The target is an MmcQ/YjbR family DNA-binding protein from Microbacteriaceae. The site spans its N-terminal loop, a largely hydrophobic set of strands and a neighboring helical surface.

Target sequence: MSVDQDNDVLVTSDGLRARGRLFAFMDGNDLVVALPEARARDLIQRAVGYEFEATGHPGRAWVRIRDRQLWSELAREAHEYVGEPPVGGDS

Starting nanobody: DVQLQASGGGSVQAGGSLRLSCVASQNIVNIKYMGWYRQVPGSQRERVALIYALITLYAGSVEGRFTISRDNAKNSIYLQMNNLKPEDSAVYYCRALDGNDYWGQGTQVTVSS

Folding the sequences together gives this model.
Amino acid sequence: MSVDQDNDVLVTSDGLRARGRLFAFMDGNDLVVALPEARARDLIQRAVGYEFEATGHPGRAWVRIRDRQLWSELAREAHEYVGEPPVGGDS
Amino acid sequence: DVQLQASGGGSVQAGGSLRLSCVASQNIVNIKYMGWYRQVPGSQRERVALIYALITLYAGSVEGRFTISRDNAKNSIYLQMNNLKPEDSAVYYCRALDGNDYWGQGTQVTVSS
Repeated sequence: MSVDQDNDVLVTSDGLRARGRLFAFMDGNDLVVALPEARARDLIQRAVGYEFEATGHPGRAWVRIRDRQLWSELAREAHEYVGEPPVGGDS
Repeated sequence: DVQLQASGGGSVQAGGSLRLSCVASQNIVNIKYMGWYRQVPGSQRERVALIYALITLYAGSVEGRFTISRDNAKNSIYLQMNNLKPEDSAVYYCRALDGNDYWGQGTQVTVSS
């Protein structure tokens, strides 16, 4: 019987993980979150977020967020993004 | 070595409110992660709410009804639980992580319909 830990938030020394994937961490006084590329680009275009280069996590767009009022909402978005299972229509 | 003492549980009818408290034996100002978890017998312990730095995150089943907060001056975190439902019945545990993983002993919440 497998344990479904994949959707839970795990706290590690590097930040917050779900499904073994880092989705949020602090870099200095800023939050960095993993988001879908289109969402990340939109936030950067609106000057809400800033590009962040993160090694070790290819295929994900990382966005630096300085506005603390947005941190919880964007961390929740990032958690949902990395915690979603693959679409079941393609086996 | 951090000791966590959870309290504030009890019995309440559906729609009611409870406030859980978790007091730490040491200063918590430098602890990045604190949270509340719950467990029903026979199930895994599940995350209800957490604070990571200034971020609060909630389980979907409690979003909009529960609020986690932190008072560093009192070395405490709290869980305000509103509009309680029978499915919220569980033992609630507080947790702190600062390189070492610390858990409180738990406090029982029972919500009757």

All structures and outcomes here come from prediction, with nothing measured in an assay. Numbering runs sequentially along each chain, not by an antibody scheme, and residues belong to the binder unless marked as the target's. Each mutant is built from and compared with the working design, the best so far. Initially this is the starting nanobody, which has no reliable modelled pose.

Q: What does Y52->Q/A53->D/T56->Y/L57->R do in CDR2?

A: The calculation disfavors it, and the starting design stays. Neither version is placed reliably, so contacts cannot explain the difference.

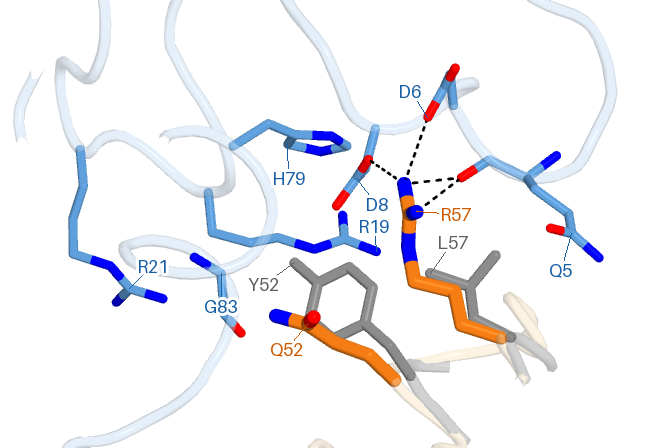
L57->R and Y52->Q near target D8, R19 and H79, with the old binder laid onto the new pose (old side chains gray, new orange, target residues blue). The close-ups each come from a single predicted structure, whose polar contacts are dashed; a bond that most other predictions lack is treated as absent in the text.

Q: What about Y52->W alone?

A: The modelled interface improves, and this becomes the working design. A defined pose appears, with W52 against target V11, G15, L16, F25 and M26. The larger indole probably covers this hydrophobic strand surface better than tyrosine does.

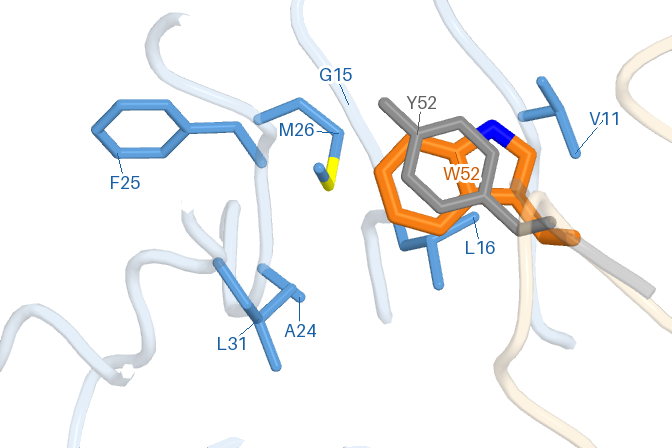
Y52->W beside target V11, L16, F25 and M26.

Q: How does L97->Q in CDR3 fare?

A: It is expected to help and is kept. Leucine only grazes target V11, and glutamine only grazes target V9, L10 and V11. Elsewhere, Y33 gains contact with target V9, and Y37 meets target V3 and hydrogen-bonds to target D8, while W52 leaves target G15. The benefit may come from a shift in how the binder sits.

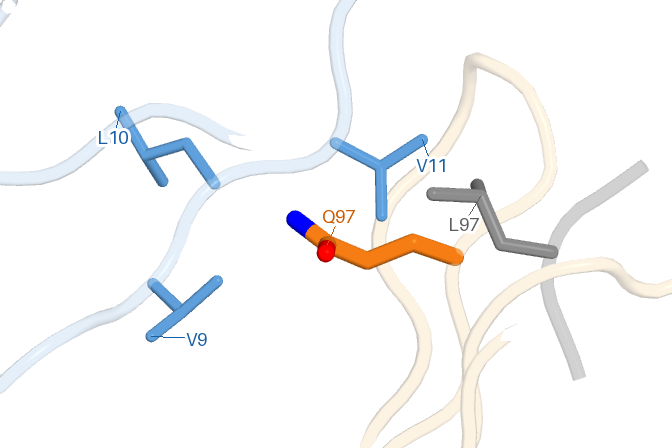
L97->Q beside target V9, L10 and V11.

Q: What follows from K32->L in CDR1?

A: The modelled interface deteriorates, so lysine stays. Neither side chain contacts the target steadily, suggesting an indirect effect. I55 gains contact with target S72, but framework Q44 loses target V3 and D4, and R45 loses its backbone hydrogen bond with target S2.

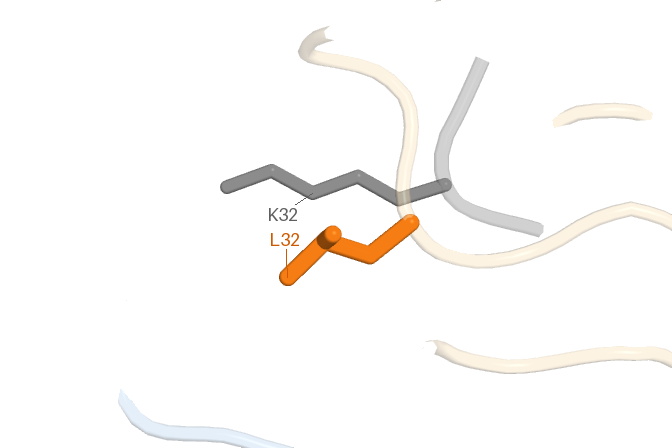
K32->L, with no target residue near enough to draw.

Q: How does Y33->I/T56->V/L57->V/Q97->W, spanning all three CDRs, compare?

A: It is strongly disfavored by the calculation and dropped. In the working design, Y33 rests on target V9 and V11, T56 makes a backbone hydrogen bond to target S72, and L57 lies against target F23, A75 and R76. The mutant has no dependable pose, and no single edit can be blamed.

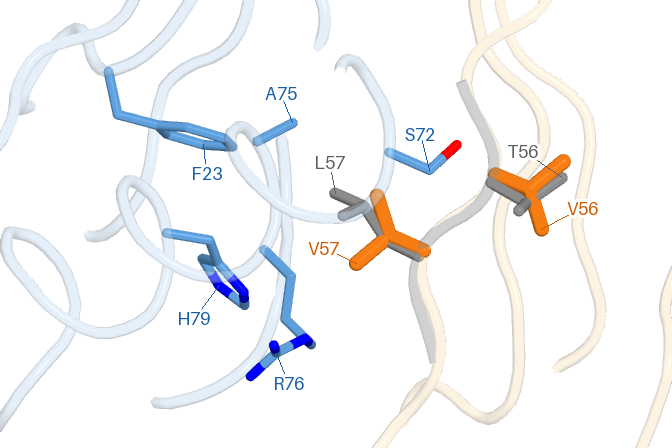
L57->V and T56->V near target F23, S72 and R76, with the mutant laid onto the earlier design's pose.

Q: And L54->F/I55->V/L57->N/Q97->N?

A: This set is expected to hurt badly and is discarded. Beforehand, L54 meets target R68 and W71, and I55 meets target L31, W71 and A75. Afterward the binder's placement is uncertain. A polar asparagine may suit L57's hydrophobic contacts poorly, though that edit is not isolated.

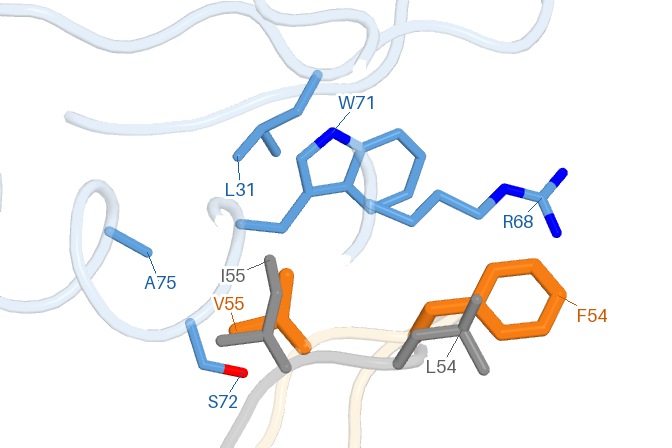
I55->V and L54->F near target L31, R68 and W71.

Q: What happens with the reversal W52->Y?

A: The modelled interface deteriorates sharply, so tryptophan remains. Its packing against target V11, L16, F25 and M26 gives way to an unresolved pose. An aromatic ring alone seems insufficient, even with Q97 present.

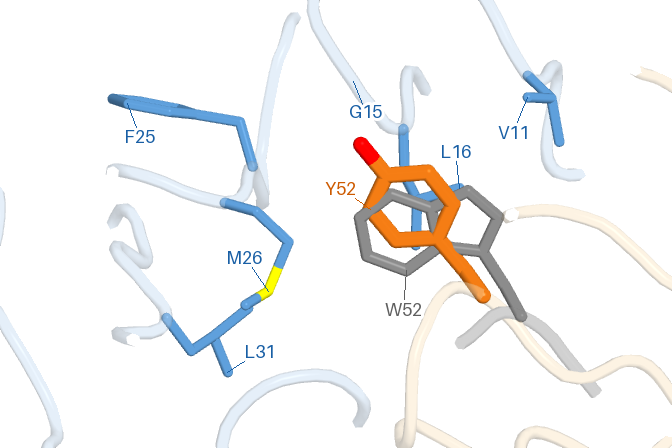
W52->Y beside target V11, L16, F25 and M26.

Q: What is the effect of L57->I?

A: The calculation strongly disfavors it, and leucine is retained. Leucine reaches target F23, A75 and R76, whereas isoleucine keeps only target A75. Framework Y37 and R45 also lose contacts with the target's N-terminus. These side chains are the same size, so branching closer to the backbone probably spoils the fit.

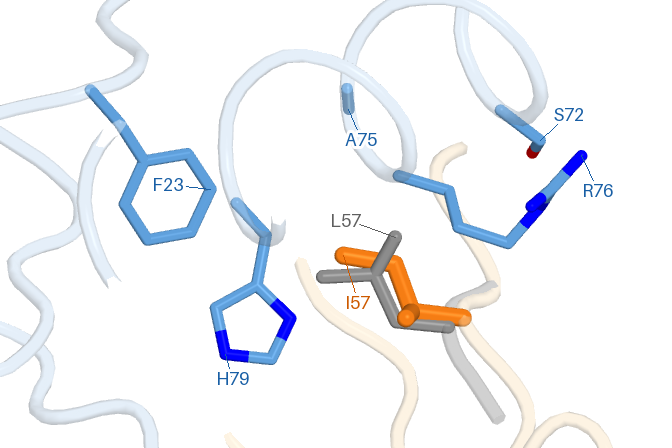
L57->I beside target F23, A75 and R76.

Q: Where does Y33->W/L50->W/W52->I/T56->Q lead?

A: It is expected to hurt greatly and is not kept. No trustworthy pose remains. Tryptophans replace two residues that touch target V9, while the indole on the target's strands is removed. Crowding and lost coverage are both plausible causes.

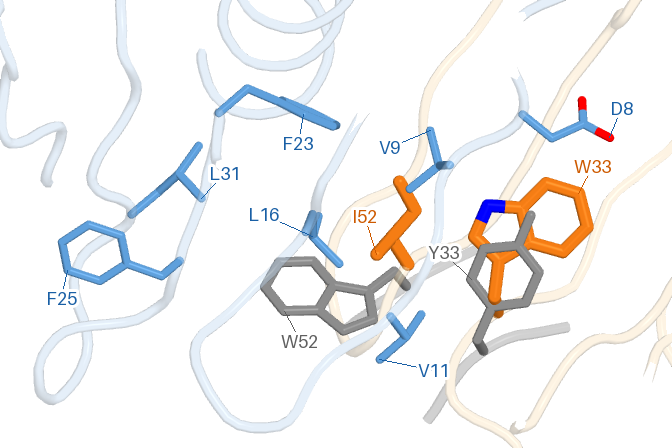
W52->I and Y33->W near target V9, V11, L16 and F25.

Q: How does I55->L fare?

A: It is disfavored by the calculation, leaving the working design unchanged. Leucine keeps target L31 and A75 but loses target W71, again suggesting that shape matters. In the framework, Q44, R45 and W103 lose their packing with target D4, M1 and V3, respectively.

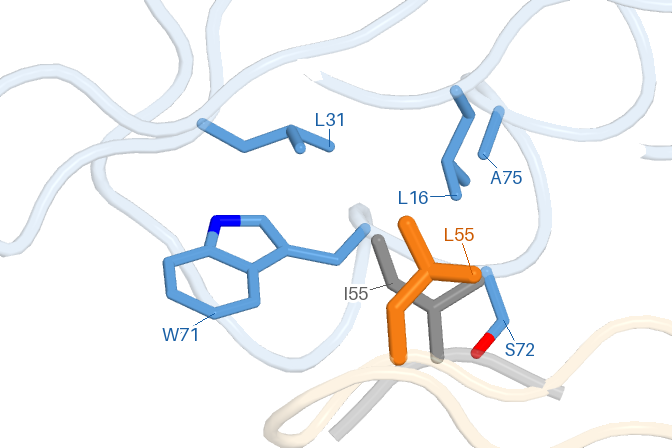
I55->L beside target L31, W71 and A75.

Q: What does W52->V do?

A: The modelled interface deteriorates severely, and W52 stays. The binder can no longer be placed with confidence. Valine is hydrophobic but probably too small to span target V11, L16, F25 and M26.

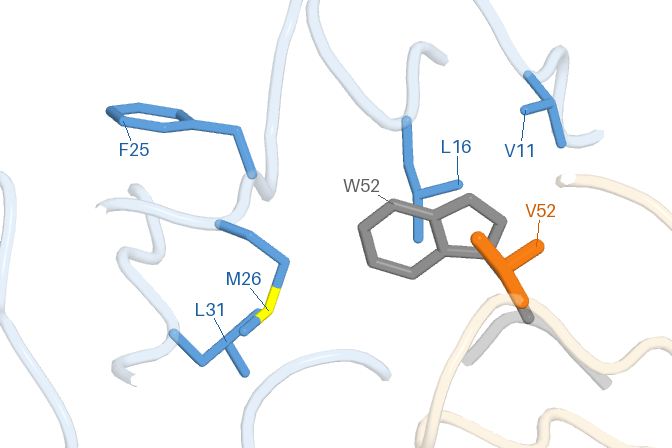
W52->V beside target V11, L16, F25 and M26.

Q: What about Y33->A in CDR1?

A: The calculation strongly favors it, making it the working design. Alanine keeps tyrosine's contact with target V11 and gives up target V9. Meanwhile K32 reaches target V11, R47 settles against target V9, and Q97 hydrogen-bonds to that valine's backbone. Removing the ring plausibly lets neighboring residues approach the target.

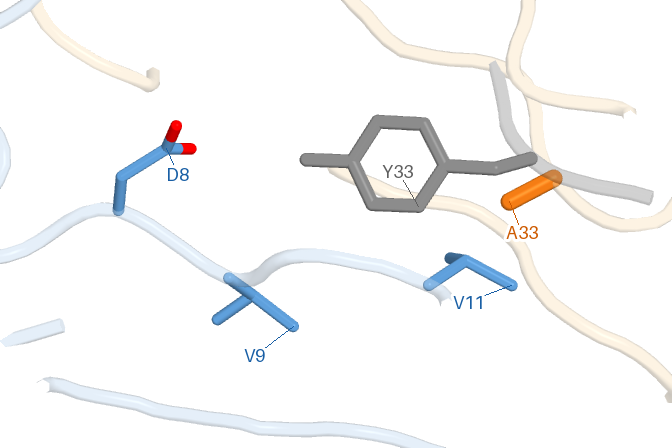
Y33->A beside target D8, V9 and V11.

Q: What comes of K32->L/A53->G/I55->V/T56->I?

A: Together these edits are expected to help, and all are carried forward. L32 adds target T12 to the contact with target V11, while G53, like alanine, has no stable partner. V55 keeps target L31 and W71 but loses target A75, and W52 loses target V11. I56 preserves the hydrogen bond to target S72, which uses the backbone. No edit earns individual credit, and K32->L alone is disfavored in an earlier background, so context appears to matter.

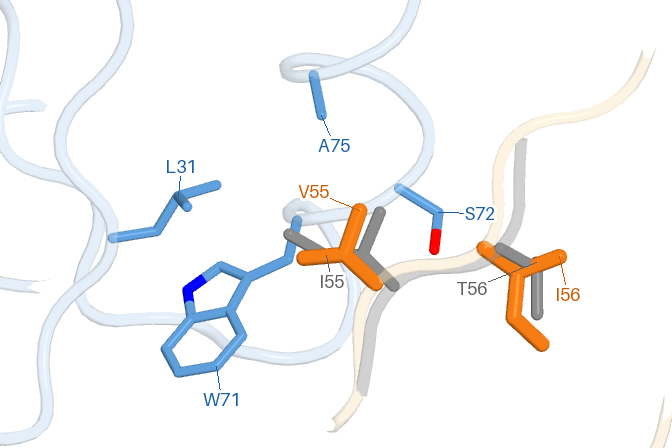
I55->V and T56->I near target L31, W71 and S72.

Q: How does L32->K/W52->Y/V55->I/Q97->L, which restores starting residues, compare?

A: The modelled interface deteriorates greatly, and the mutant is set aside. K32 merely brushes target S13, while I55 keeps valine's partners. Y52 touches target V11 and L16 but lacks tryptophan's contacts with target F25, M26 and L31. Leucine's side chain cannot make Q97's hydrogen bonds to the backbone of target V9 and V11, and Y37 loses target D8. New salt bridges, from R47 to target D8 and E63 to target R76, apparently do not compensate.

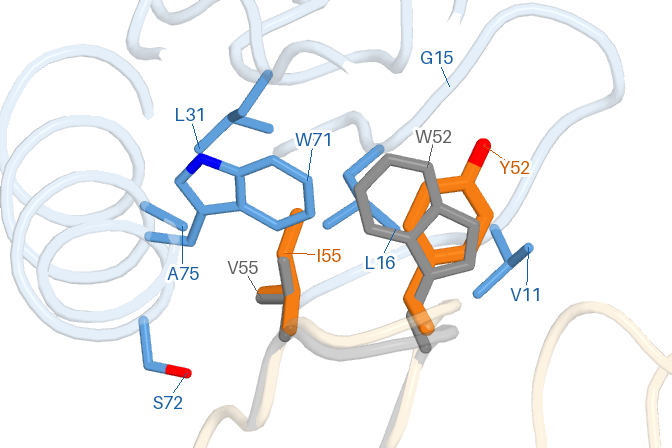
W52->Y and V55->I near target V11, L16, L31 and W71.

Q: And L32->T/W52->V/V55->R/Q97->M?

A: The calculation heavily disfavors this mutant, which is dropped. It has no settled pose. The edits remove the indole and the glutamine amide, and put a charge where valine meets target L31 and W71. Any could contribute, though W52->V is already very costly alone in an earlier design.

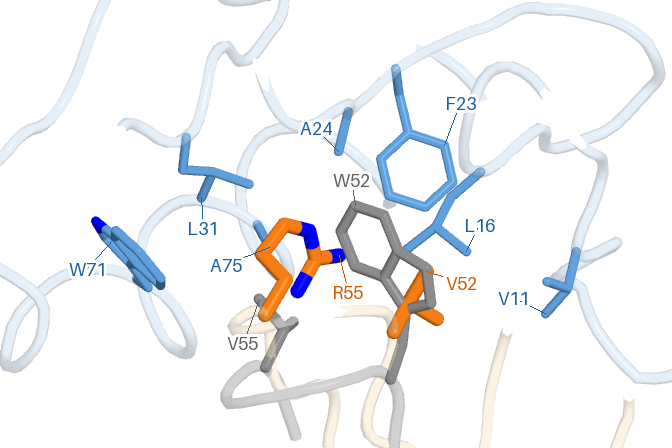
V55->R and W52->V near target L16, L31 and W71.

Q: What happens with L57->G?

A: It is expected to hurt severely, so leucine stays. The pose becomes uncertain. Glycine offers no side chain to target F23, A75 and R76, and may also loosen CDR2.

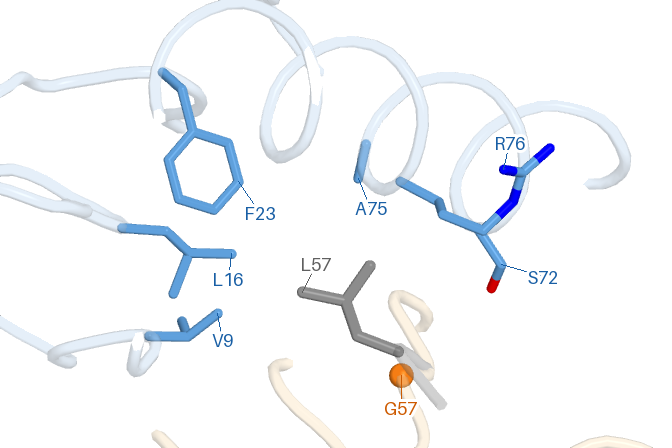
L57->G beside target F23, A75 and R76.

Q: What about L57->P?

A: This too is strongly disfavored by the calculation and discarded. No reliable placement emerges. Proline probably cannot match leucine's reach toward target F23, A75 and R76, and its ring restricts the backbone.

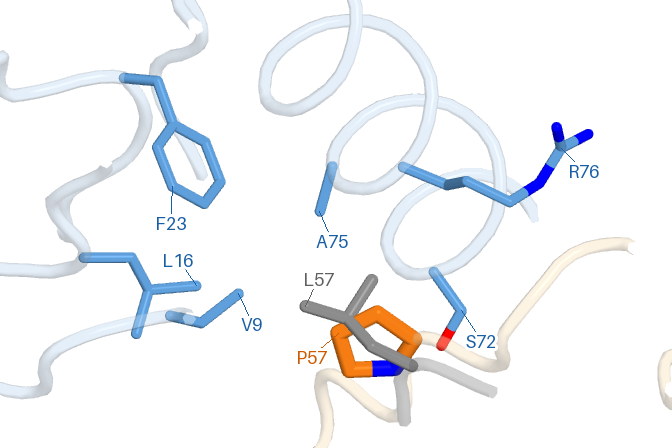
L57->P beside target F23, A75 and R76.

Q: What does L32->F do?

A: The modelled interface comes out about equal, and the working design keeps leucine. Phenylalanine has no lasting contact in place of leucine's with target V11 and T12, and W52 loses target L31. Those contacts may therefore contribute little.

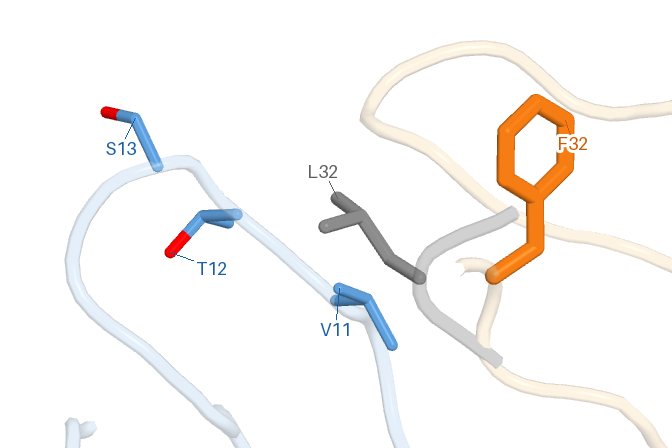
L32->F beside target V11, T12 and S13.

The best design overall carries K32->L/Y33->A/Y52->W/A53->G/I55->V/T56->I/L97->Q. The calculation strongly favors it over the start and predicts its interface with confidence.

Final sequence: DVQLQASGGGSVQAGGSLRLSCVASQNIVNILAMGWYRQVPGSQRERVALIWGLVILYAGSVEGRFTISRDNAKNSIYLQMNNLKPEDSAVYYCRAQDGNDYWGQGTQVTVSS

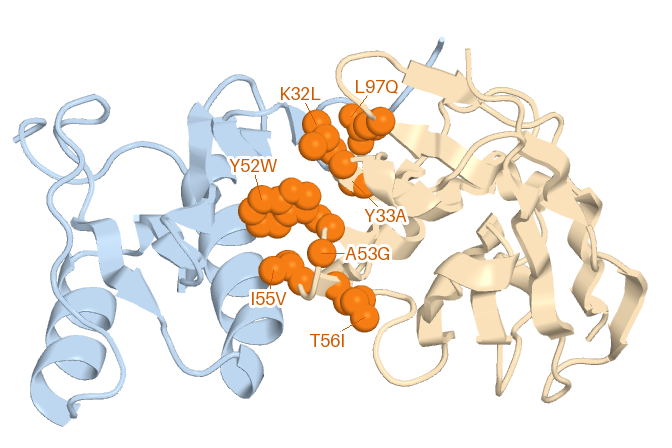
The whole final complex, with the target pale blue, the binder pale orange and side chains that differ from the start as orange spheres.

Against this target, the predictions favor a hydrophobic CDR2 of a particular shape. The clearest preferences are tryptophan at 52, covering target L16, F25, M26 and L31, and leucine at 57, reaching target F23, A75 and R76. Between them, L54 and V55 meet target W71. Isoleucine and valine at 55 both preserve that contact, while position 56 bonds through its backbone.

Near target V9 and V11, the predictions favor a small residue at 33 and glutamine at 97, whose amide can bond to the target's backbone. Position 32 appears more tolerant. Y37, Q44, R45, R47 and W103 hold the target's N-terminal loop, and R95 forms a salt bridge with target D8, though no mutant tests these positions.

The predictions argue against shrinking W52, shortening or rebranching L57, placing leucine at 55 or keeping bulky tyrosine at 33.